A tyrosine on a loop, next to strands bearing methionine, leucine and aromatic side chains, distinguishes this site on small ribosomal subunit protein bS6 from Clostridiaceae bacterium. The binder is a helical minibinder of 90 residues. All structures and binding changes described here are computed, not measured.

Target sequence: MVMNKYETMYIISPTVDDEQGKALVEKFNNLISEHGELEKVEEWGRKKLAYEVQDQKEGYYVLLYFSANPEFPAELERNFKINENILKYLILNKED

Starting binder: DERRERLNMLVEMYAIKHFRELAEANGGSESDTDYRNGFLAYLQKKAEKALEENPDISDKEIKEVLKEVFEEVKNMSYDEAYEVFEEALR

Predicted structure:
Amino acid sequence: MVMNKYETMYIISPTVDDEQGKALVEKFNNLISEHGELEKVEEWGRKKLAYEVQDQKEGYYVLLYFSANPEFPAELERNFKINENILKYLILNKED
Amino acid sequence: DERRERLNMLVEMYAIKHFRELAEANGGSESDTDYRNGFLAYLQKKAEKALEENPDISDKEIKEVLKEVFEEVKNMSYDEAYEVFEEALR
């Protein structure tokens, strides 16, 4: 099967404590590993961005690099969307 | 609205991925929050202008705009880039 390379960034709500945050990071690492190969995880931590942040100016930023079949990104997106502790996310095909 | 939020995420992702390279090229510090925020703001301003000029702009085209901007600022000295970033924050 064809494996594509992807990058994703997701932002965990600042209201999530460290234990819950760690569990979320592990959840998505495991989800990706179950459906492909997790190549790199960069936990960027709590970031305050003065520009293009609505009322909340902070979140916990995680950047993941992985390979998976082309059908998996839709499943990953659905998992981000249903989780109330995920403020924002983006999934990119690295080939673009 | 959806396009603007997607654009914001693209810009944030690009800035985070490339800030270390910028700092190394210009002699700045990876931990310089003001410099990082300025870089982000400058990229954001350029990306927003591109979206305004072409409301149907693609992710690929936005990434090309960001790449051109990144190469421009990477060729600047730290002081030159800092001045450009400060103007973008106004």
């Amino acid at each position: 099967m064809v494996m594509n390379k992807y990058e994703t960034m997701y932002i965990i709500s600042p209201t999530v404590d460290d234990e819950q945050g760690k569990a979320l990071v592990e959840k998505f690492n495991n989800l990706i590993s179950e459906h492909g190969e997790l190549e790199k995880v960069e936990e960027w931590g709590r970031k305050k961005l003065a520009y293009e942040v609505q009322d909340q100016k902070e979140g916990y930023y995680v950047l993941l690099y992985f390979s998976a079949n082309p059908e998996f990104p839709a499943e990953l997106e659905r998992n981000f969307k249903i989780n109330e502790n995920i403020l924002k996310y983006l999934i990119l095909n690295k080939e673009d | 609205d959806e396009r603007r939020e997607r654009l914001n995420m693209l810009v944030e992702m690009y800035a985070i991925k490339h800030f270390r390279e910028l700092a190394e090229a210009n002699g700045g510090s990876e931990s310089d929050t003001d410099y990082r925020n300025g870089f982000l703001a400058y990229l954001q301003k350029k990306a927003e202008k591109a979206l305004e000029e072409n409301p149907d702009i693609s992710d690929k085209e936005i990434k090309e705009v960001l790449k051109e901007v990144f190469e421009e600022v990477k060729n600047m000295s730290y002081d030159e880039a800092y001045e450009v970033f400060e103007e973008a924050l106004r």

Binder helix 1 initially lays M9, L10, M13 and I16 across the target's strands, helix 2 meets target L49 and the loop tyrosine Y51, and helix 3 reaches target D96. Each design is compared with the parent, the best binder so far, and its substitutions are kept only where stated. Substituted positions always belong to the binder.

The binder bearing E to D at position 5 and M to T at position 9 is predicted to engage the target as tightly as the parent does. On helix 1, threonine retains target K88 and L90 but loses target M9, I11 and Y89. A new salt bridge from binder E12 to target K88 may compensate.

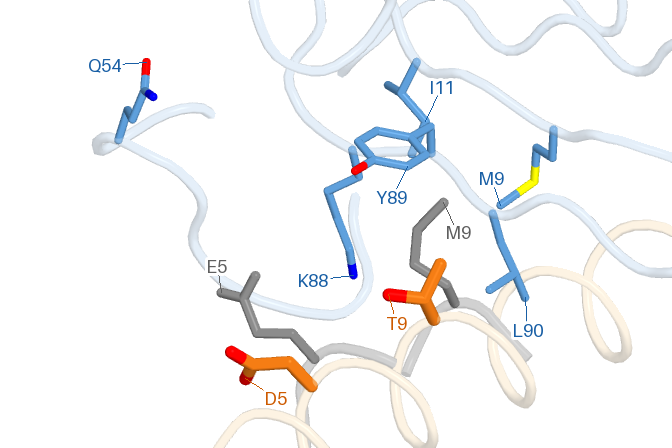
Substitutions E to D at position 5 and M to T at position 9 (old side chains gray, new orange), with target M9, K88 and L90 (blue). These views use one predicted model apiece and draw its polar contacts as dashes; only those that persist from model to model count as bonds in the text.

Changing E to D at position 12 and I to E at position 16 is predicted to preserve the parent's affinity. Binder D12 leaves target L49 for M9 and Y61, hydrogen bonding to the latter. Binder E16 keeps target W44 and exchanges Y61 for a salt bridge with K47, so polar gains may offset lost packing.

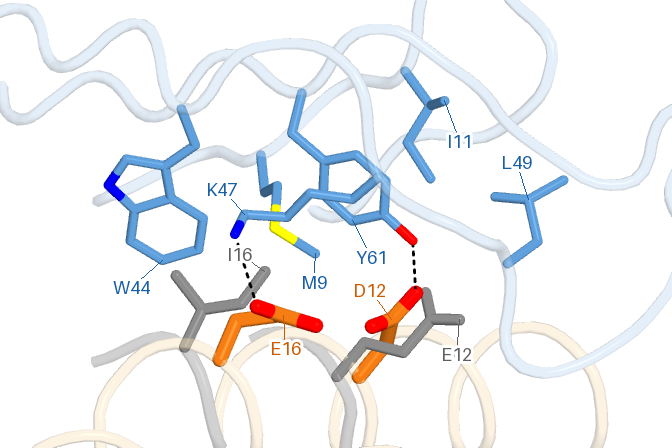
E to D at position 12 and I to E at position 16, with target W44, K47 and Y61.

If tested, E to L at position 5 with N to L at position 8 is expected to come out level with the parent. Binder L8 gains contact with target Y51, perhaps balanced by binder M9 and L40 losing target I11 and L49, respectively.

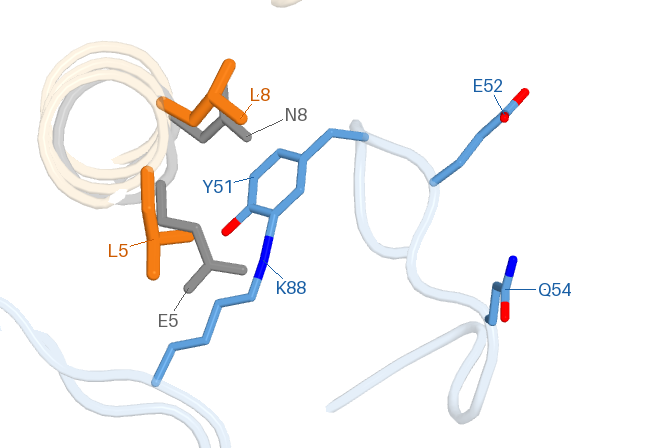
E to L at position 5 and N to L at position 8, with target Y51 and K88.

The design with E to D at position 48 and D to V at position 59 looks, as modelled, neither better nor worse than the parent. The shorter acid on helix 2 escapes the like charge of target E52, but valine on helix 3 only grazes target L92, as aspartate does, and binder M13 loses that leucine.

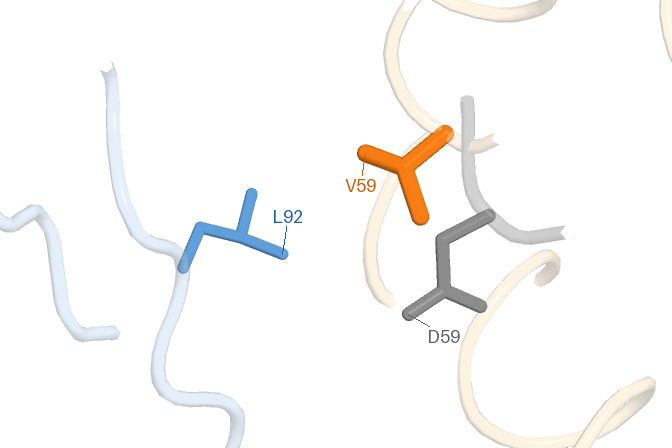
D to V at position 59, with target L92.

Introducing M to W at position 9 and I to Y at position 16 lowers predicted affinity relative to the parent. The binder cannot be placed reliably, so no contacts explain the loss. Both original residues lie against the target's strands, where one or both rings may be too bulky.

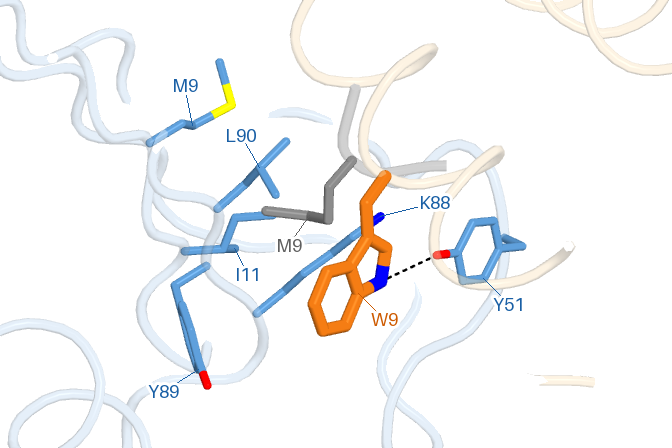
M to W at position 9, with target M9, I11, Y89 and L90.

With M to A at position 13 and K to N at position 63, the binder is predicted to hold the target as tightly as the parent does. Alanine keeps target M9 but gives up E7, T8, L63 and L92, and asparagine loses the hydrogen bond to the target D96 backbone. The contacts do not explain this tolerance.

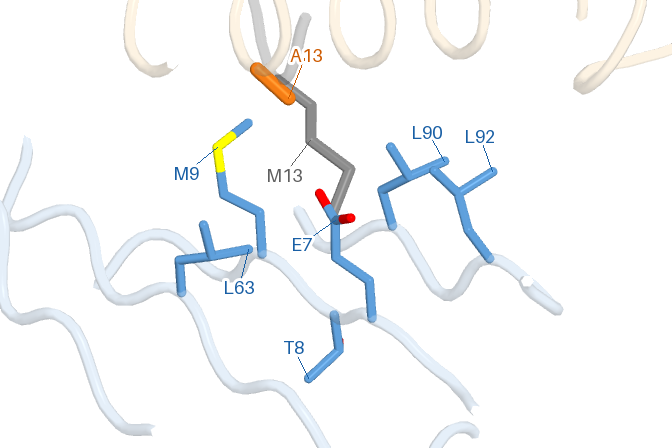
M to A at position 13, with target M9, L63 and L92.

Changing A to D at position 41 and Q to M at position 44 is predicted to leave the parent's affinity intact. On helix 2, aspartate loses target Y51 while methionine retains it. The binder shifts, bringing its N8 to target Y51 and its E12 into a hydrogen bond with the target A50 backbone, which may compensate.

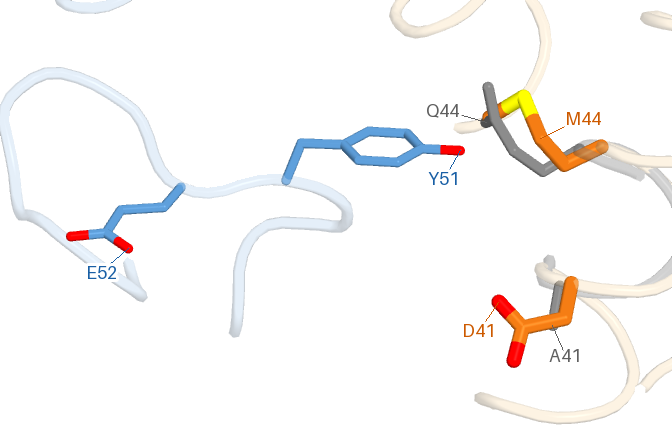
A to D at position 41 and Q to M at position 44, with target Y51 and E52.

A test of A to L at position 41 with E to P at position 48 is expected to place the design level with the parent. Position 41 moves from target Y51 to A50. Proline removes an acid near target E52, although its tendency to disturb helices could cancel any benefit.

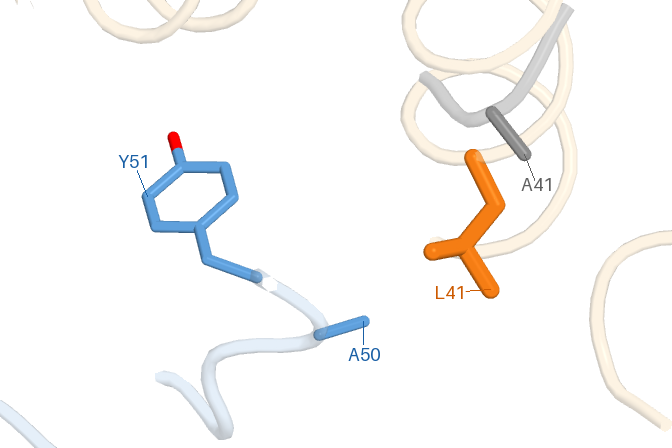
A to L at position 41, with target A50 and Y51.

The design with M to F at position 9 and R to H at position 36 looks equivalent to the parent in predicted binding. Phenylalanine reproduces methionine's contacts, suggesting that this patch accommodates a single ring. Histidine relieves the like-charge approach to target K47 but hardly engages the surface.

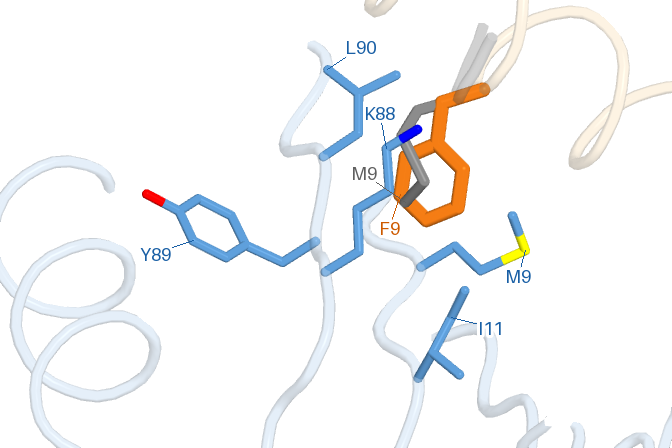
M to F at position 9, with target M9, I11, Y89 and L90.

Introducing R to Y at position 4 and E to Q at position 5 keeps computed affinity at the parent's level. The original residues only brush target E52 and K88, and their replacements make no lasting contact, consistent with a peripheral role for the start of helix 1.

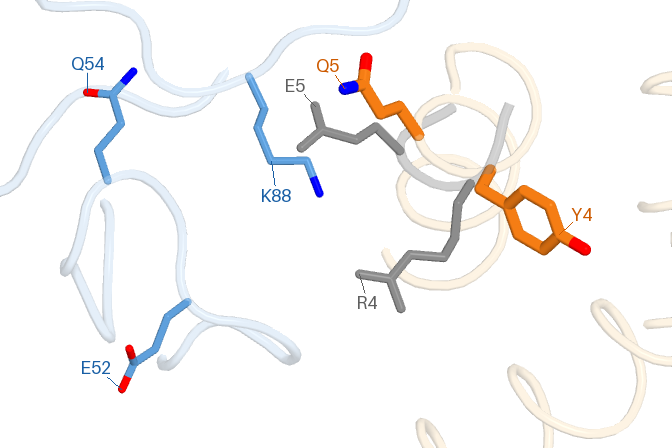
R to Y at position 4 and E to Q at position 5, with target E52 and K88.

The binder bearing R to K at position 6 and N to M at position 37 is predicted to bind as tightly as the parent. Lysine, also long and basic, preserves contact with target L90. Methionine settles against target K48, but binder L40 loses target L49, and gains elsewhere bring no evident advantage.

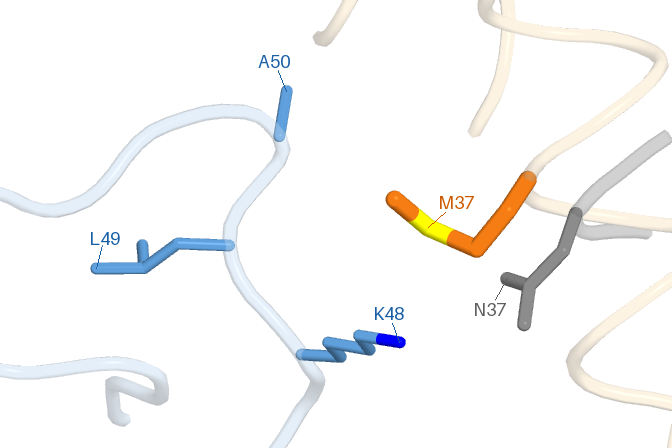
N to M at position 37, with target K48, L49 and A50.

Changing K to R at position 17 and A to L at position 41 is predicted to maintain the parent's affinity. Both replacements appear to do the old jobs: arginine keeps the salt bridge with target E7, though near the positive target K94, and leucine rests on target Y51.

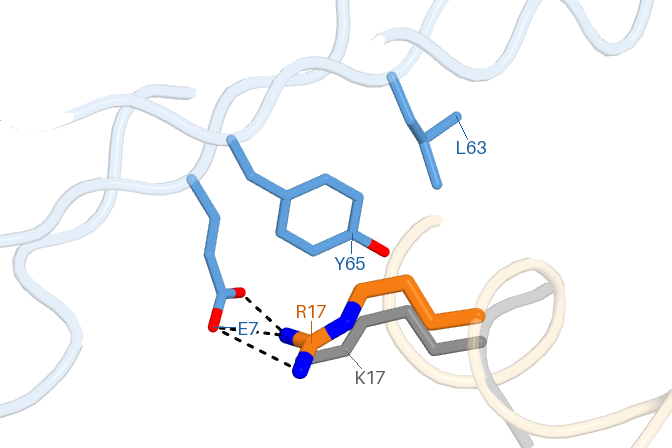
K to R at position 17, with target E7, L63 and Y65.

If tested, Q to I at position 44 with K to R at position 63 is expected to come out ahead of the parent. Isoleucine offers the ring of target Y51 a nonpolar partner in place of an amide. Arginine loses the hydrogen bond to target D96 and approaches the like charge of target K94, making isoleucine the more plausible contributor, although neither is isolated. Binder N8 also gains target Y51, and binder R36 hydrogen bonds to the target K48 backbone. Both substitutions are carried forward.

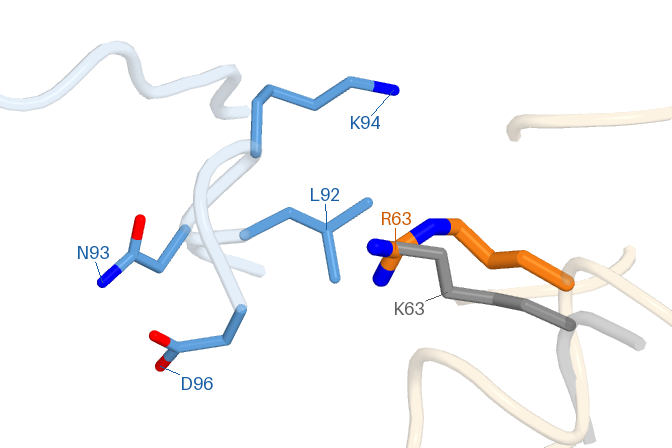
K to R at position 63, with target K94 and D96.

The design with L to I at position 10 and I to L at position 16 looks, as modelled, like a better binder than the parent. Binder I10 keeps target L90 but loses L92, while binder L16 adds target L49 to W44, K47 and Y61. These exchanges alter only branching, suggesting an improved fit of shape. Both are kept.

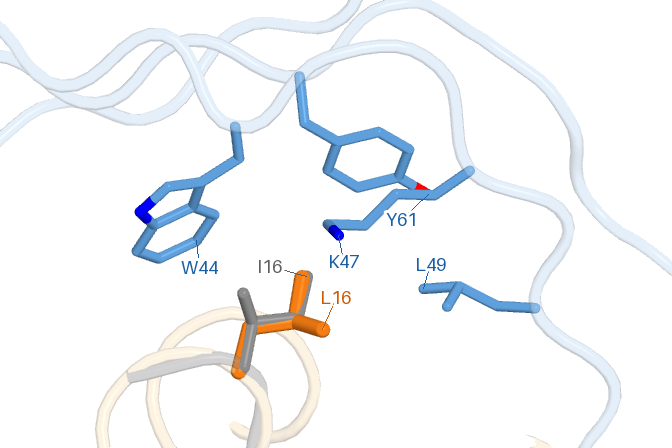
I to L at position 16, with target W44, K47, L49 and Y61.

Introducing R to E at position 6 and M to A at position 13 lowers predicted affinity far below the parent's. Glutamate loses arginine's hydrogen bond to the target I91 backbone and most contact with L90. Alanine retains target M9 but vacates T8, L63, L90 and L92. Because the earlier parent tolerates this alanine, the loss may reflect the charge reversal, or both positions releasing target L90 together.

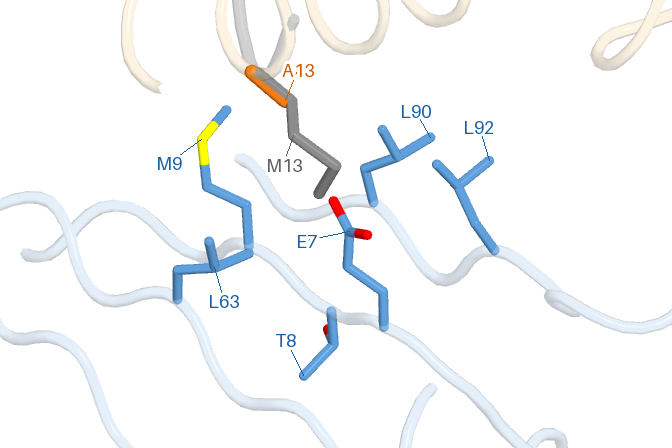
M to A at position 13, with target M9, L63, L90 and L92.

The binder bearing E to I at position 12 and R to L at position 36 is predicted to engage the target more tightly than the parent does. Isoleucine gives up hydrogen bonds to target Y51 and Y61 and contact with L49, instead nestling against both tyrosines and target M9. Leucine covers target L49, forfeiting the hydrogen bond to target K48 but removing a positive charge near K47. Nonpolar burial plausibly outweighs the lost bonds, though the individual contributions are unresolved. Both substitutions are retained.

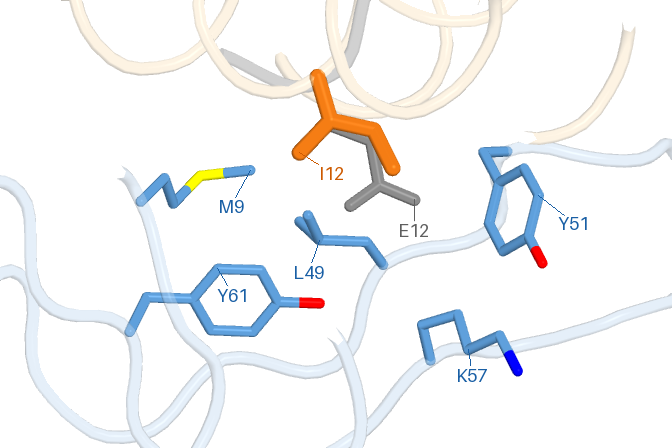
E to I at position 12, with target M9, L49, Y51 and Y61.

This last design is the best overall and is predicted to bind far better than the starting binder. It carries the new residues I10, I12, L16, L36, I44 and R63.

Final binder: DERRERLNMIVIMYALKHFRELAEANGGSESDTDYLNGFLAYLIKKAEKALEENPDISDKEIREVLKEVFEEVKNMSYDEAYEVFEEALR

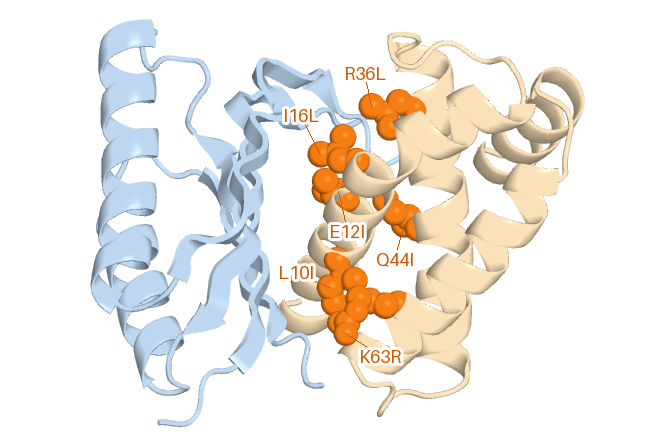
The final complex, with the target pale blue, the binder pale orange and substituted side chains as orange spheres.

The predictions favor a largely nonpolar binder face. On helix 1, this means methionine or phenylalanine at position 9 and aliphatic residues at 10, 12 and 16, covering target M9, I11, Y61 and L90. Binder M13 makes broad contacts, though it is dispensable in one context. On helix 2, leucines at 36 and 40 and isoleucine at 44 suit target L49 and Y51. Long basic residues fit at position 6, against target L90, and at 17, opposite target E7, whereas positions 4, 5, 41 and 48 appear permissive. The combinations to avoid, as modelled, are tryptophan at 9 with tyrosine at 16 and, above all, glutamate at 6 with alanine at 13.